User: The target is a DUF551 domain-containing protein from Micrococcaceae. Its site mixes aromatic rings, charged side chains and exposed backbone across strands and loops, so a binder must cover greasy patches while satisfying the polar groups beside them.

Target sequence: MGLFNKPTKFVLDGAEYEHADPHPEHESGSVTRFESRTEPEVIALVPLVGGGTVEVHGYATFYSKDWVDVVWTDEGAQHMSCWVPAPDVRRPDEGEWRGRYVQF

Starting minibinder, 94 residues: MSKELKKIKKISKKLKKQLKEADEVIEEKAPGNAEMGVVLLHIEDFFDLLFGYLEAKVEGKEISEEIKLAVKNNSKQIGEQYKQLLKEVEKLKQ

Folding the sequences together gives this model.
């Protein structure tokens, strides 16, 4: 359980999901922040409550050896985040990314 | 500039300054704390959206349904996260 009360339920392609909200244990000093405004766009398999994954298109904010903290916006315009195992995160091919930025 | 618009801009400036100061403390005292960093990112993004929404509303400008939905769906959660973030930042200053 984290320090902040954050949403875990989200909607993609008209379906509701609940991400598992992993809290990996990281070695001291082993978590690195991507530089602001340079966060890479990624495609990630977000782990779900009850098992399995769902594909999200978002961006990476922090990483460690084995994990990436992925942020995305759902169809309800909610700001979502979840740690995802690094092997389940990849860079999109050209034209593949379908993520959302909700901005004025 | 209307009085309402001046108030919105004044509040926006104050809150953005508070967020910048929080960011500086986090980067100095807890640079690898992803939980705080992601929450700060979400709050910064939401405040930019919210103040744009409020200014547009006061000026009588059109506001997209997506932006209205974002303000509606995120306001309570971001408010709670902001309050908690300020508490955690104060602990870091000790």
């Amino acid at each position: 359980m984290g320090l902040f009360n954050k949403p875990t339920k989200f909607v993609l392609d008209g379906a509701e999901y609940e991400h598992a909200d992993p809290h990996p244990e990281h070695e001291s000093g082993s978590v690195t922040r991507f530089e602001s405004r340079t966060e890479p766009e990624v495609i990630a398999l977000v782990p779900l409550v009850g098992g399995g994954t769902v594909e999200v298109h978002g961006y990476a904010t922090f990483y460690s050896k084995d994990w990436v903290d992925v942020v995305w916006t759902d169809e309800g315009a909610q700001h979502m985040s979840c740690w995802v195992p690094a092997p389940d995160v990849r860079r999109p091919d050209e034209g593949e990314w379908r993520g959302r930025y909700v901005q004025f | 500039m209307s009085k309402e618009l001046k108030k919105i801009k004044k509040i926006s400036k104050k809150l953005k300054k508070q967020l910048k100061e929080a960011d500086e403390v986090i980067e100095e005292k807890a640079p690898g704390n992803a939980e705080m960093g992601v929450v700060l990112l979400h709050i910064e993004d939401f405040f930019d959206l919210l103040f744009g929404y409020l200014e547009a509303k006061v000026e009588g400008k059109e506001i997209s349904e997506e932006i209205k939905l974002a303000v509606k769906n995120n306001s309570k959660q971001i408010g709670e996260q902001y309050k908690q973030l300020l508490k955690e930042v104060e602990k870091l200053k000790q």

Advisor: The binder's first helix meets target Arg33, its second runs past target Phe4, Phe62 and Phe104, and its third hydrogen-bonds to target backbone. All structures and binding outcomes here are computed, not measured.

User: The first step makes the binder swaps D45K and I67E. Asp45 grazes target Tyr59 and His79, and Ile67 rests on target Phe104. Is this variant going to bind worse?

Advisor: Yes, it is predicted to be worse. Lys45 reaches target Tyr101, Phe104 and the Gln103 backbone, but sits near positive target Arg37, while Glu67 makes no lasting contact. Charge repulsion and the lost isoleucine packing may both contribute.

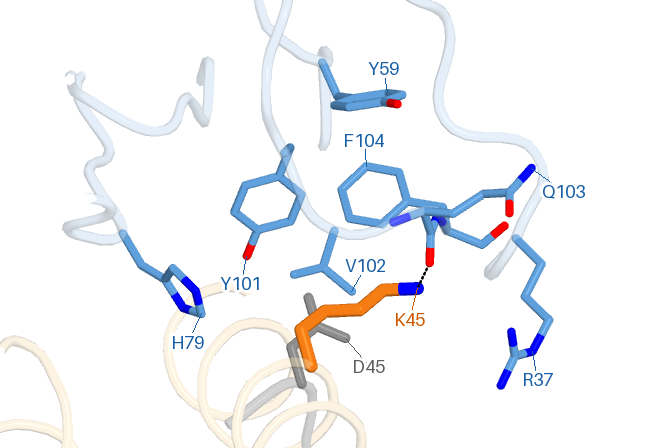
D45K, old side chain gray and new orange, with target Arg37, Tyr101, Gln103 and Phe104 in blue. In every panel, a dashed line is a polar contact in that particular model; the text follows the consensus of the predictions, so the two can differ.

User: Binder Ala34 nestles against target Phe62 and Trp83, and binder Asn74 hydrogen-bonds to target backbone at Ala77 and His79. What happens to binding with A34H and N74R?

Advisor: It likely goes down. His34 adds a hydrogen bond to target Trp83, and Arg74 switches from the backbone of target His79 to its side chain. Binder Glu35 loosens its hold on target Leu3 and Phe4, suggesting the larger residues disturb the fit.

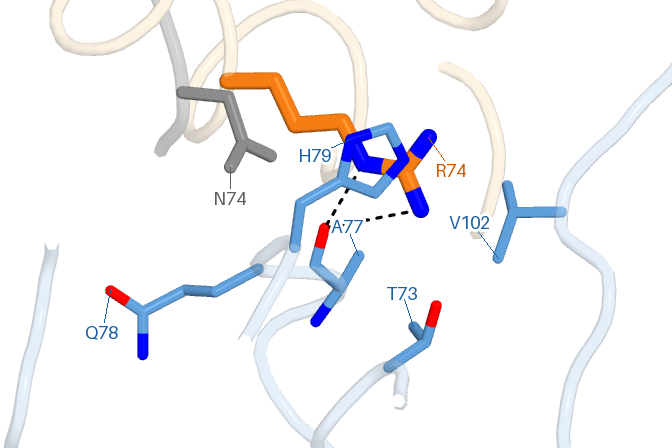
N74R with target Ala77, Gln78 and His79.

User: Binder Val39 touches target Phe4, while binder Gln77 meets target Pro7 and the Asn5 backbone. What would you expect V39G with Q77N to do?

Advisor: Probably weaken binding greatly. Gly39 and Asn77 hardly reach their partners, binder Met36 leaves target Phe4, and binder Gln81 loses its backbone bond. Glycine removes hydrophobic surface and may destabilize the second helix, though neither swap is isolated.

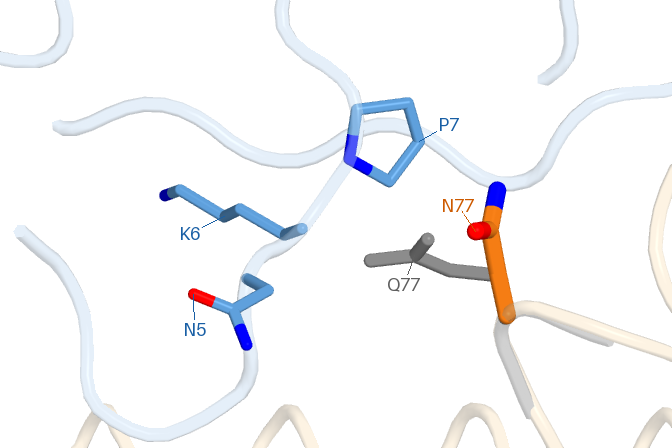
Q77N with target Asn5, Lys6 and Pro7.

User: Binder Glu35 lies along target Gly2 to Phe4, bonding to backbone, and binder His42 touches target Val71 and His79. Does E35K with H42E outperform the running best?

Advisor: No, it is predicted to underperform. Lys35 keeps only its packing against target Phe4, as lysine cannot accept hydrogen bonds. Glu42 gains target Lys6 and Ser81, apparently too little to offset this and the lost salt bridges to target Arg33.

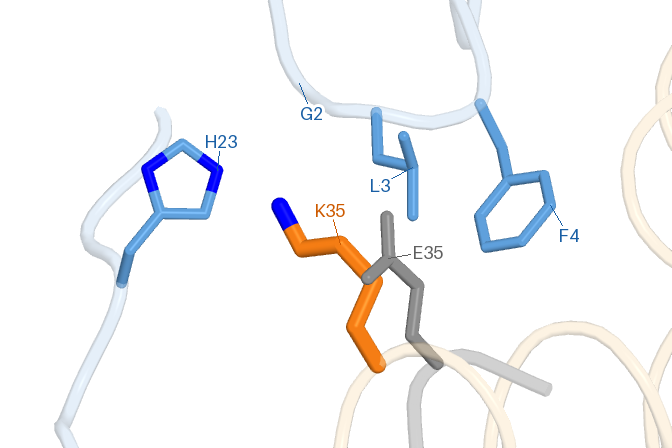
E35K with target Gly2, Leu3 and Phe4.

User: Binder Ala22 has no stable target contact, and binder Leu49 touches target Val102, Gln103 and Phe104. I only have budget for improvements. Does A22I with L49I qualify?

Advisor: It qualifies; predicted binding goes up, and both swaps carry forward. Ile49 touches only target Val102, Ile22 stays off the interface, and binder Tyr53 leaves target Phe104. These contacts don't explain the gain.

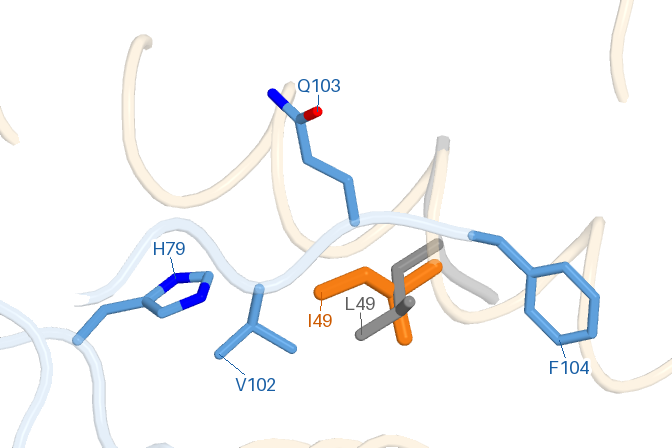
L49I with target Val102, Gln103 and Phe104.

User: Binder Pro31, in a loop, skims target Phe62, and binder Ala70 skims target Ala77 and Val102. Will P31Q with A70M bind worse?

Advisor: Yes, far worse in the prediction. Gln31 hydrogen-bonds to target Ser28, and Met70 reaches target His79 and Val102. However, binder Ile49 loses target Val102 and binder Ala34 loses target Phe62. Added bulk or a looser loop may shift the binder.

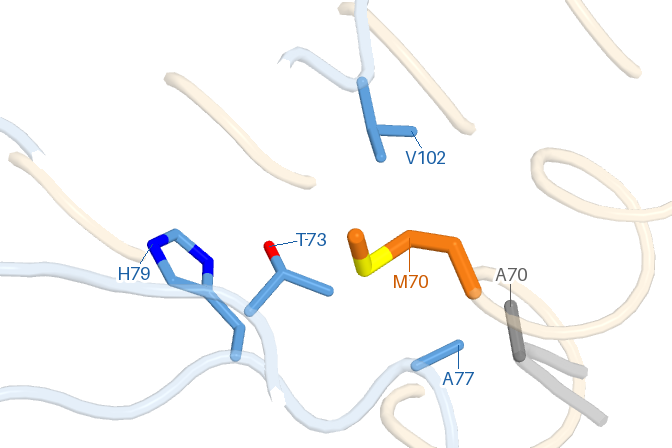
A70M with target Ala77, His79 and Val102.

User: What happens with A34R and D45S, replacing the alanine against target Phe62 and Trp83 and the aspartate near target Tyr59 and His79?

Advisor: Binding likely drops sharply. Arg34 forms a salt bridge with target Asp69 and bonds to target Ser81, but approaches positive target Lys6. Ser45 only brushes target His79, whose backbone bond to binder Asn74 disappears. Crowding and repulsion are plausible causes.

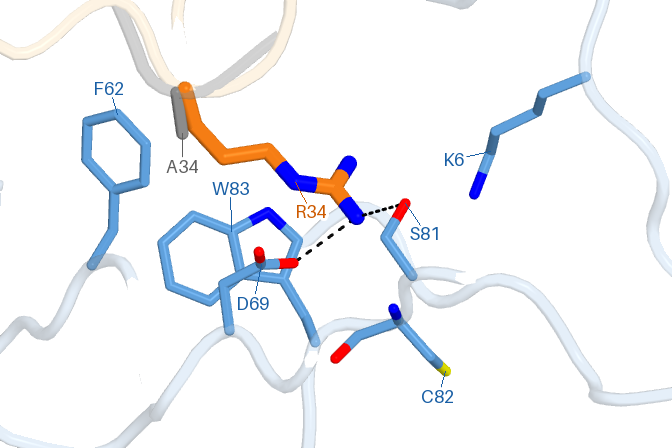
A34R with target Lys6, Phe62, Asp69 and Trp83.

User: Binder Glu27 pairs with target Arg33, and binder Leu41 leans on target Tyr59. What should E27Y with L41V do to binding?

Advisor: Probably weaken it greatly. Tyr27 finds no steady partner, and Val41 meets target Arg33 and Phe62 instead. Binder Asp23 also loses its salt bridge to that arginine, so this end of the binder may sit differently.

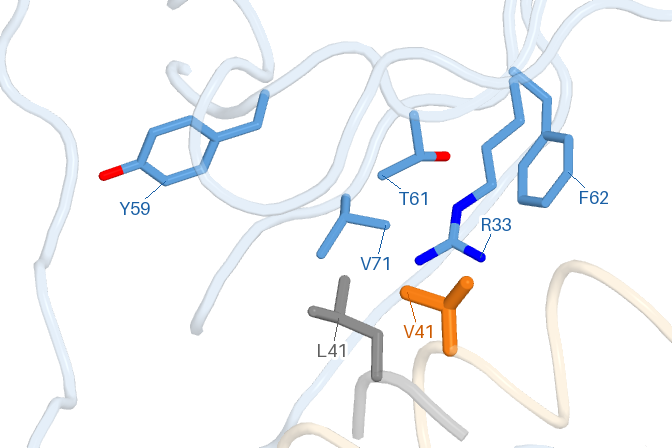
L41V with target Arg33, Tyr59 and Phe62.

User: Binder Gly32 grazes target Val31, and binder Asn73 bonds to the backbone of target Gly76. Does G32L with N73K outperform the running best?

Advisor: No, it is predicted to fall far short. Leu32 gains nothing, Lys73 drops the backbone bond, and binder Asn74 loses its bond to target His79. A short amide may suit this backbone better, and the binder's loop may need glycine's flexibility.

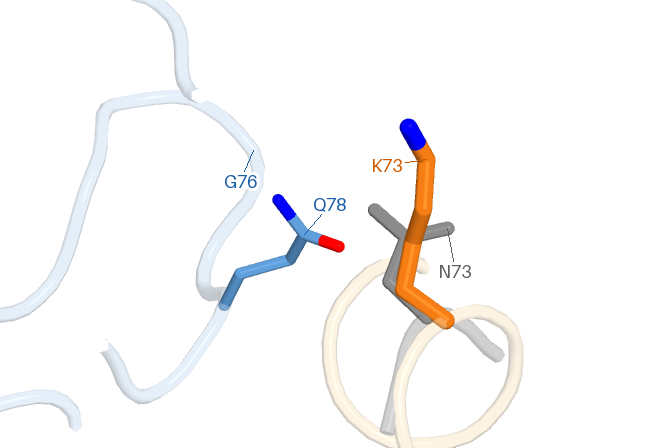
N73K with target Gly76 and Gln78.

User: Binder Ile67 contacts target Phe104, and binder Gln81 bonds to the backbone of target Asn5. Does I67F with Q81H earn a place in my budget?

Advisor: It doesn't; predicted binding goes down. His81 keeps the bond and adds packing against target Phe4 and Asn5, while Phe67 trades target Phe104 for Gln103. That trade may be the cost.

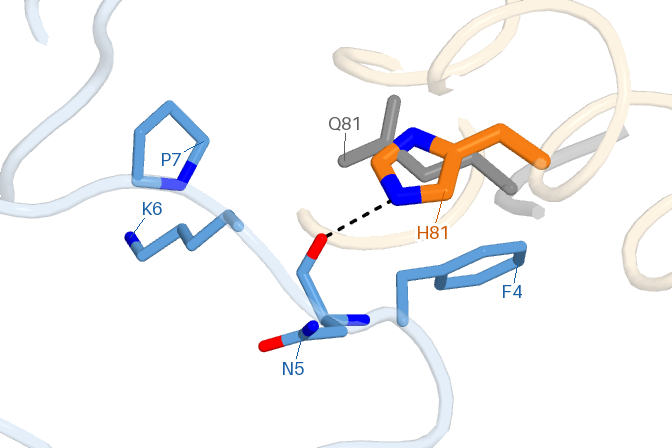
Q81H with target Phe4 and Asn5.

User: Binder Glu27 pairs with target Arg33, and binder Glu35 lines target Gly2 to Phe4, bonding to the Leu3 backbone. Will E27L with E35V bind worse?

Advisor: Yes, much worse as modelled. Leu27 scarcely reaches the arginine. Val35 touches target Met1 and Phe4 but its side chain cannot hydrogen-bond, and binder Gln81 loses its bond too. The target's N-terminal loop may need polar partners as well as greasy ones.

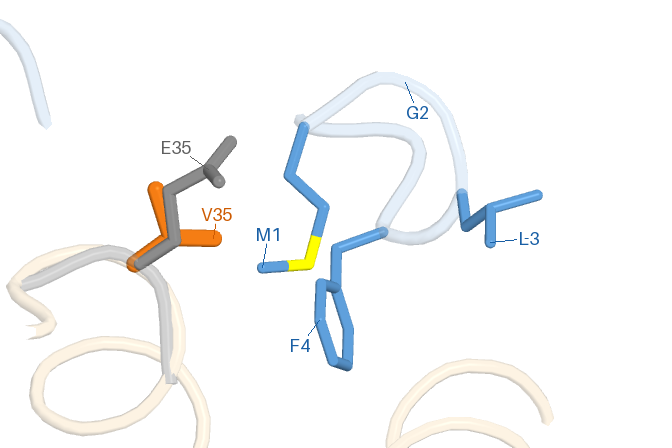
E35V with target Met1, Leu3 and Phe4.

User: Binder Ala34 sits on target Phe62 and Trp83, and binder Gly37 just skims that phenylalanine. What happens with A34V and G37Y?

Advisor: Binding likely falls steeply. Tyr37 now covers target Phe62, while Val34 meets target His26, Val31 and Trp83. The salt bridges to target Arg33 vanish, suggesting the extra bulk pushes the binder out of position.

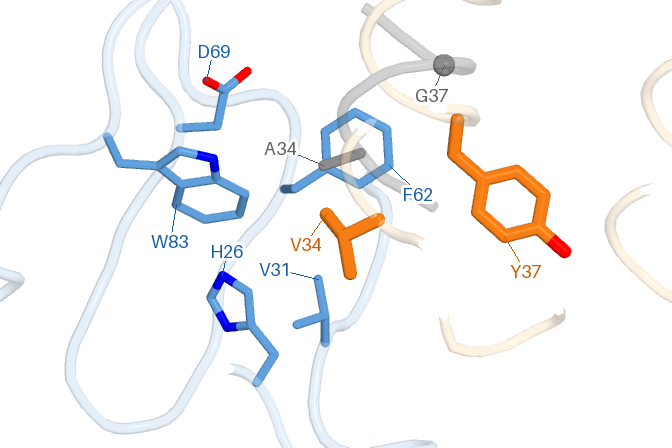
A34V and G37Y with target His26, Val31, Phe62 and Trp83.

User: What would you expect from E27R and Q81N, replacing the glutamate paired with target Arg33 and the glutamine bonded to target Asn5?

Advisor: Probably stronger binding, so both join the running best. Asn81 keeps the backbone bond and presses against target Phe4 and Asn5, while binder Gln77 and Glu80 gain contacts with that Asn5. Arg27 lies against target Arg33 despite their like charges, so the old salt bridge appears dispensable. The shorter amide may draw the target loop closer, but neither swap can take sole credit.

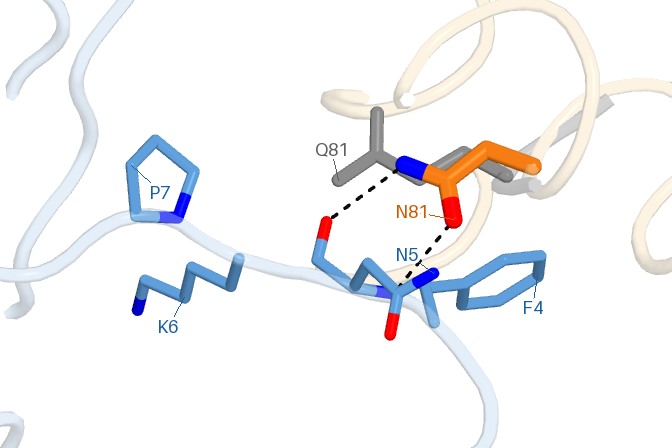
Q81N with target Phe4 and Asn5.

User: Binder Ile26 has no steady target partner, while binder Gln77 touches target Asn5 and Pro7 and bonds to the former's backbone. Does I26L with Q77N outperform the running best?

Advisor: No, they are predicted to perform alike, and neither swap is kept. Leu26 stays off the interface, and Asn77 retains only packing against target Asn5. The lost hydrogen bond seems to matter little here, perhaps because neighbours hold the loop.

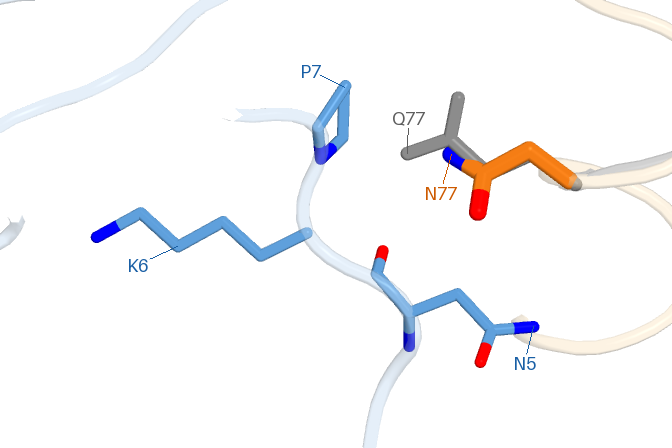
Q77N with target Asn5, Lys6 and Pro7.

User: Binder Leu41 now only brushes target Arg33 and Thr61, and binder Gln77 still holds target Asn5 and Pro7. Does L41R with Q77N qualify for the budget?

Advisor: It doesn't; expected binding goes down. Arg41 forms a salt bridge with target Glu39, as does binder Arg27 with target Glu35, while Asn77 nearly loses contact. Since Q77N is tolerated alongside I26L, suspicion falls on L41R, though it isn't isolated.

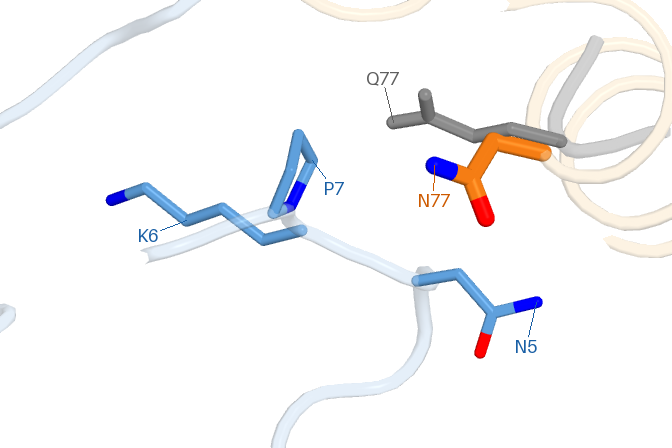
Q77N beside target Asn5, Lys6 and Pro7.

User: Now L41R, replacing that lightly engaged leucine, comes with G79F, at a position without steady target contact. Will this bind worse?

Advisor: Yes, the prediction is worse. Arg41 again pairs with target Glu39, here close to positive target Arg33, and Phe79 finds no target partner. Both L41R variants lose, hinting that arginine suits this mixed-charge patch poorly.

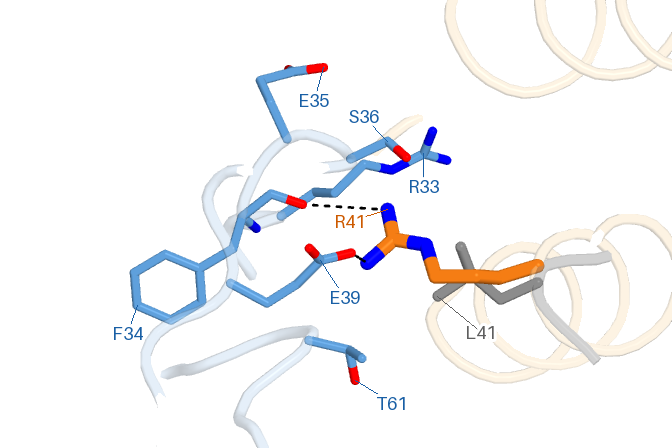
L41R with target Arg33, Glu35 and Glu39.

User: Binder Leu15 is off the interface, and binder Gln84 rests on target Leu3 and Phe4. What happens with L15T and Q84K?

Advisor: Binding likely stays put, and the running best stands. Lys84 keeps target Phe4 and hydrogen-bonds to target Asn5 and the Leu3 backbone, while Thr15 stays clear. The new bonds may merely replace bonds to water.

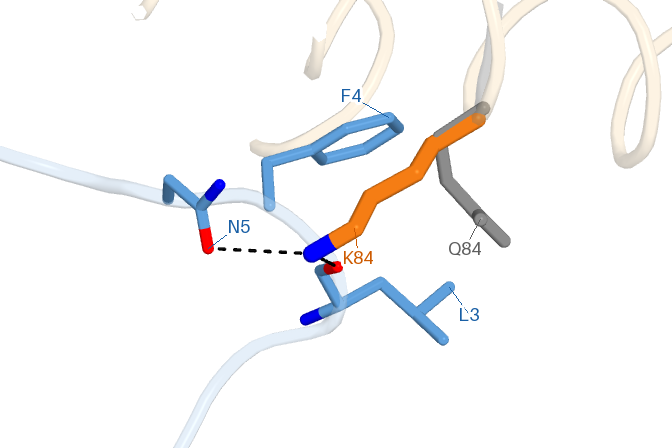
Q84K with target Leu3, Phe4 and Asn5.

User: Binder Val38 fits against target Phe62 and Val71, and binder Glu88 touches target Leu3. What should V38M with E88M do?

Advisor: Probably weaken binding greatly. Met38 exchanges target Val71 for charged Asp69, and Met88 adds target Phe4. Binder Arg27 and Gln77 lose packing, so the longer side chain at position 38 may pry the surfaces apart, though either swap could contribute.

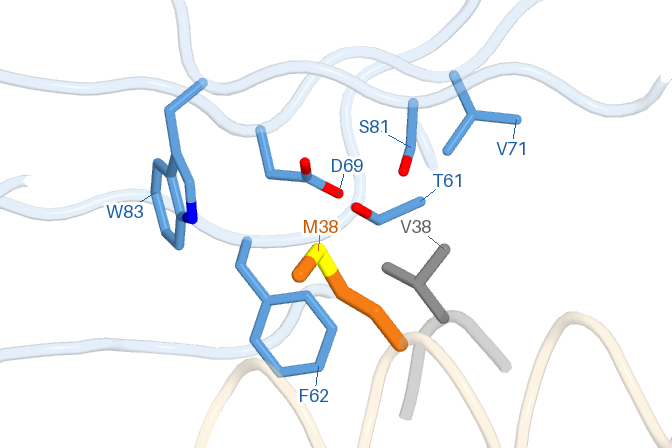
V38M with target Phe62, Asp69 and Val71.

User: Which design is best overall?

Advisor: The one carrying A22I, E27R, L49I and Q81N. It is predicted to bind better than the start, with a confidently modelled interface.

Final sequence: MSKELKKIKKISKKLKKQLKEIDEVIREKAPGNAEMGVVLLHIEDFFDILFGYLEAKVEGKEISEEIKLAVKNNSKQIGENYKQLLKEVEKLKQ

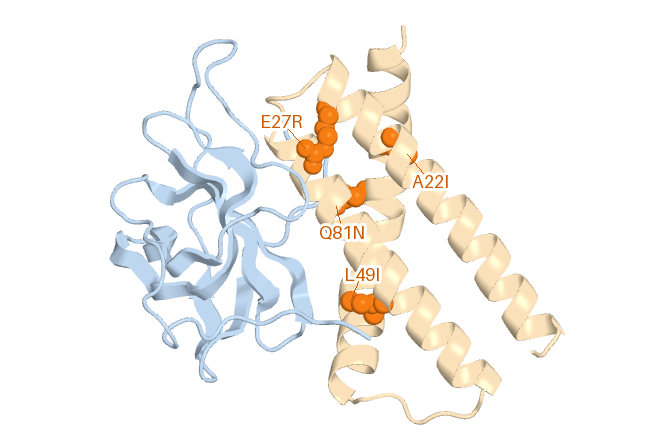
The final complex, target pale blue and binder pale orange, with side chains changed by A22I, E27R, L49I and Q81N as orange spheres.

User: What does this target want from a binder?

Advisor: The predictions favor hydrophobic cover for target Phe4 from binder Met36, Val39 and Leu85, compact binder Ala34 and Val38 against target Phe62, and binder Ile49 and Ile67 against target Val102 and Phe104. Around these, they favor amides that bond to target backbone, especially binder Asn73, Asn74 and Asn81, along with glutamate at binder position 35 and binder Asp23 paired with target Arg33. Binder positions 77 and 84 tolerate some polar substitutions.

They disfavor bulk at binder positions 34, 37, 38 and 70, glycine at 39, arginine at 41, and charge at 67 or 73. Because the swaps come in pairs, each preference is an inference. New salt bridges often accompany weaker predicted binding, so the predictions favor preserving a close overall fit over reaching for extra contacts.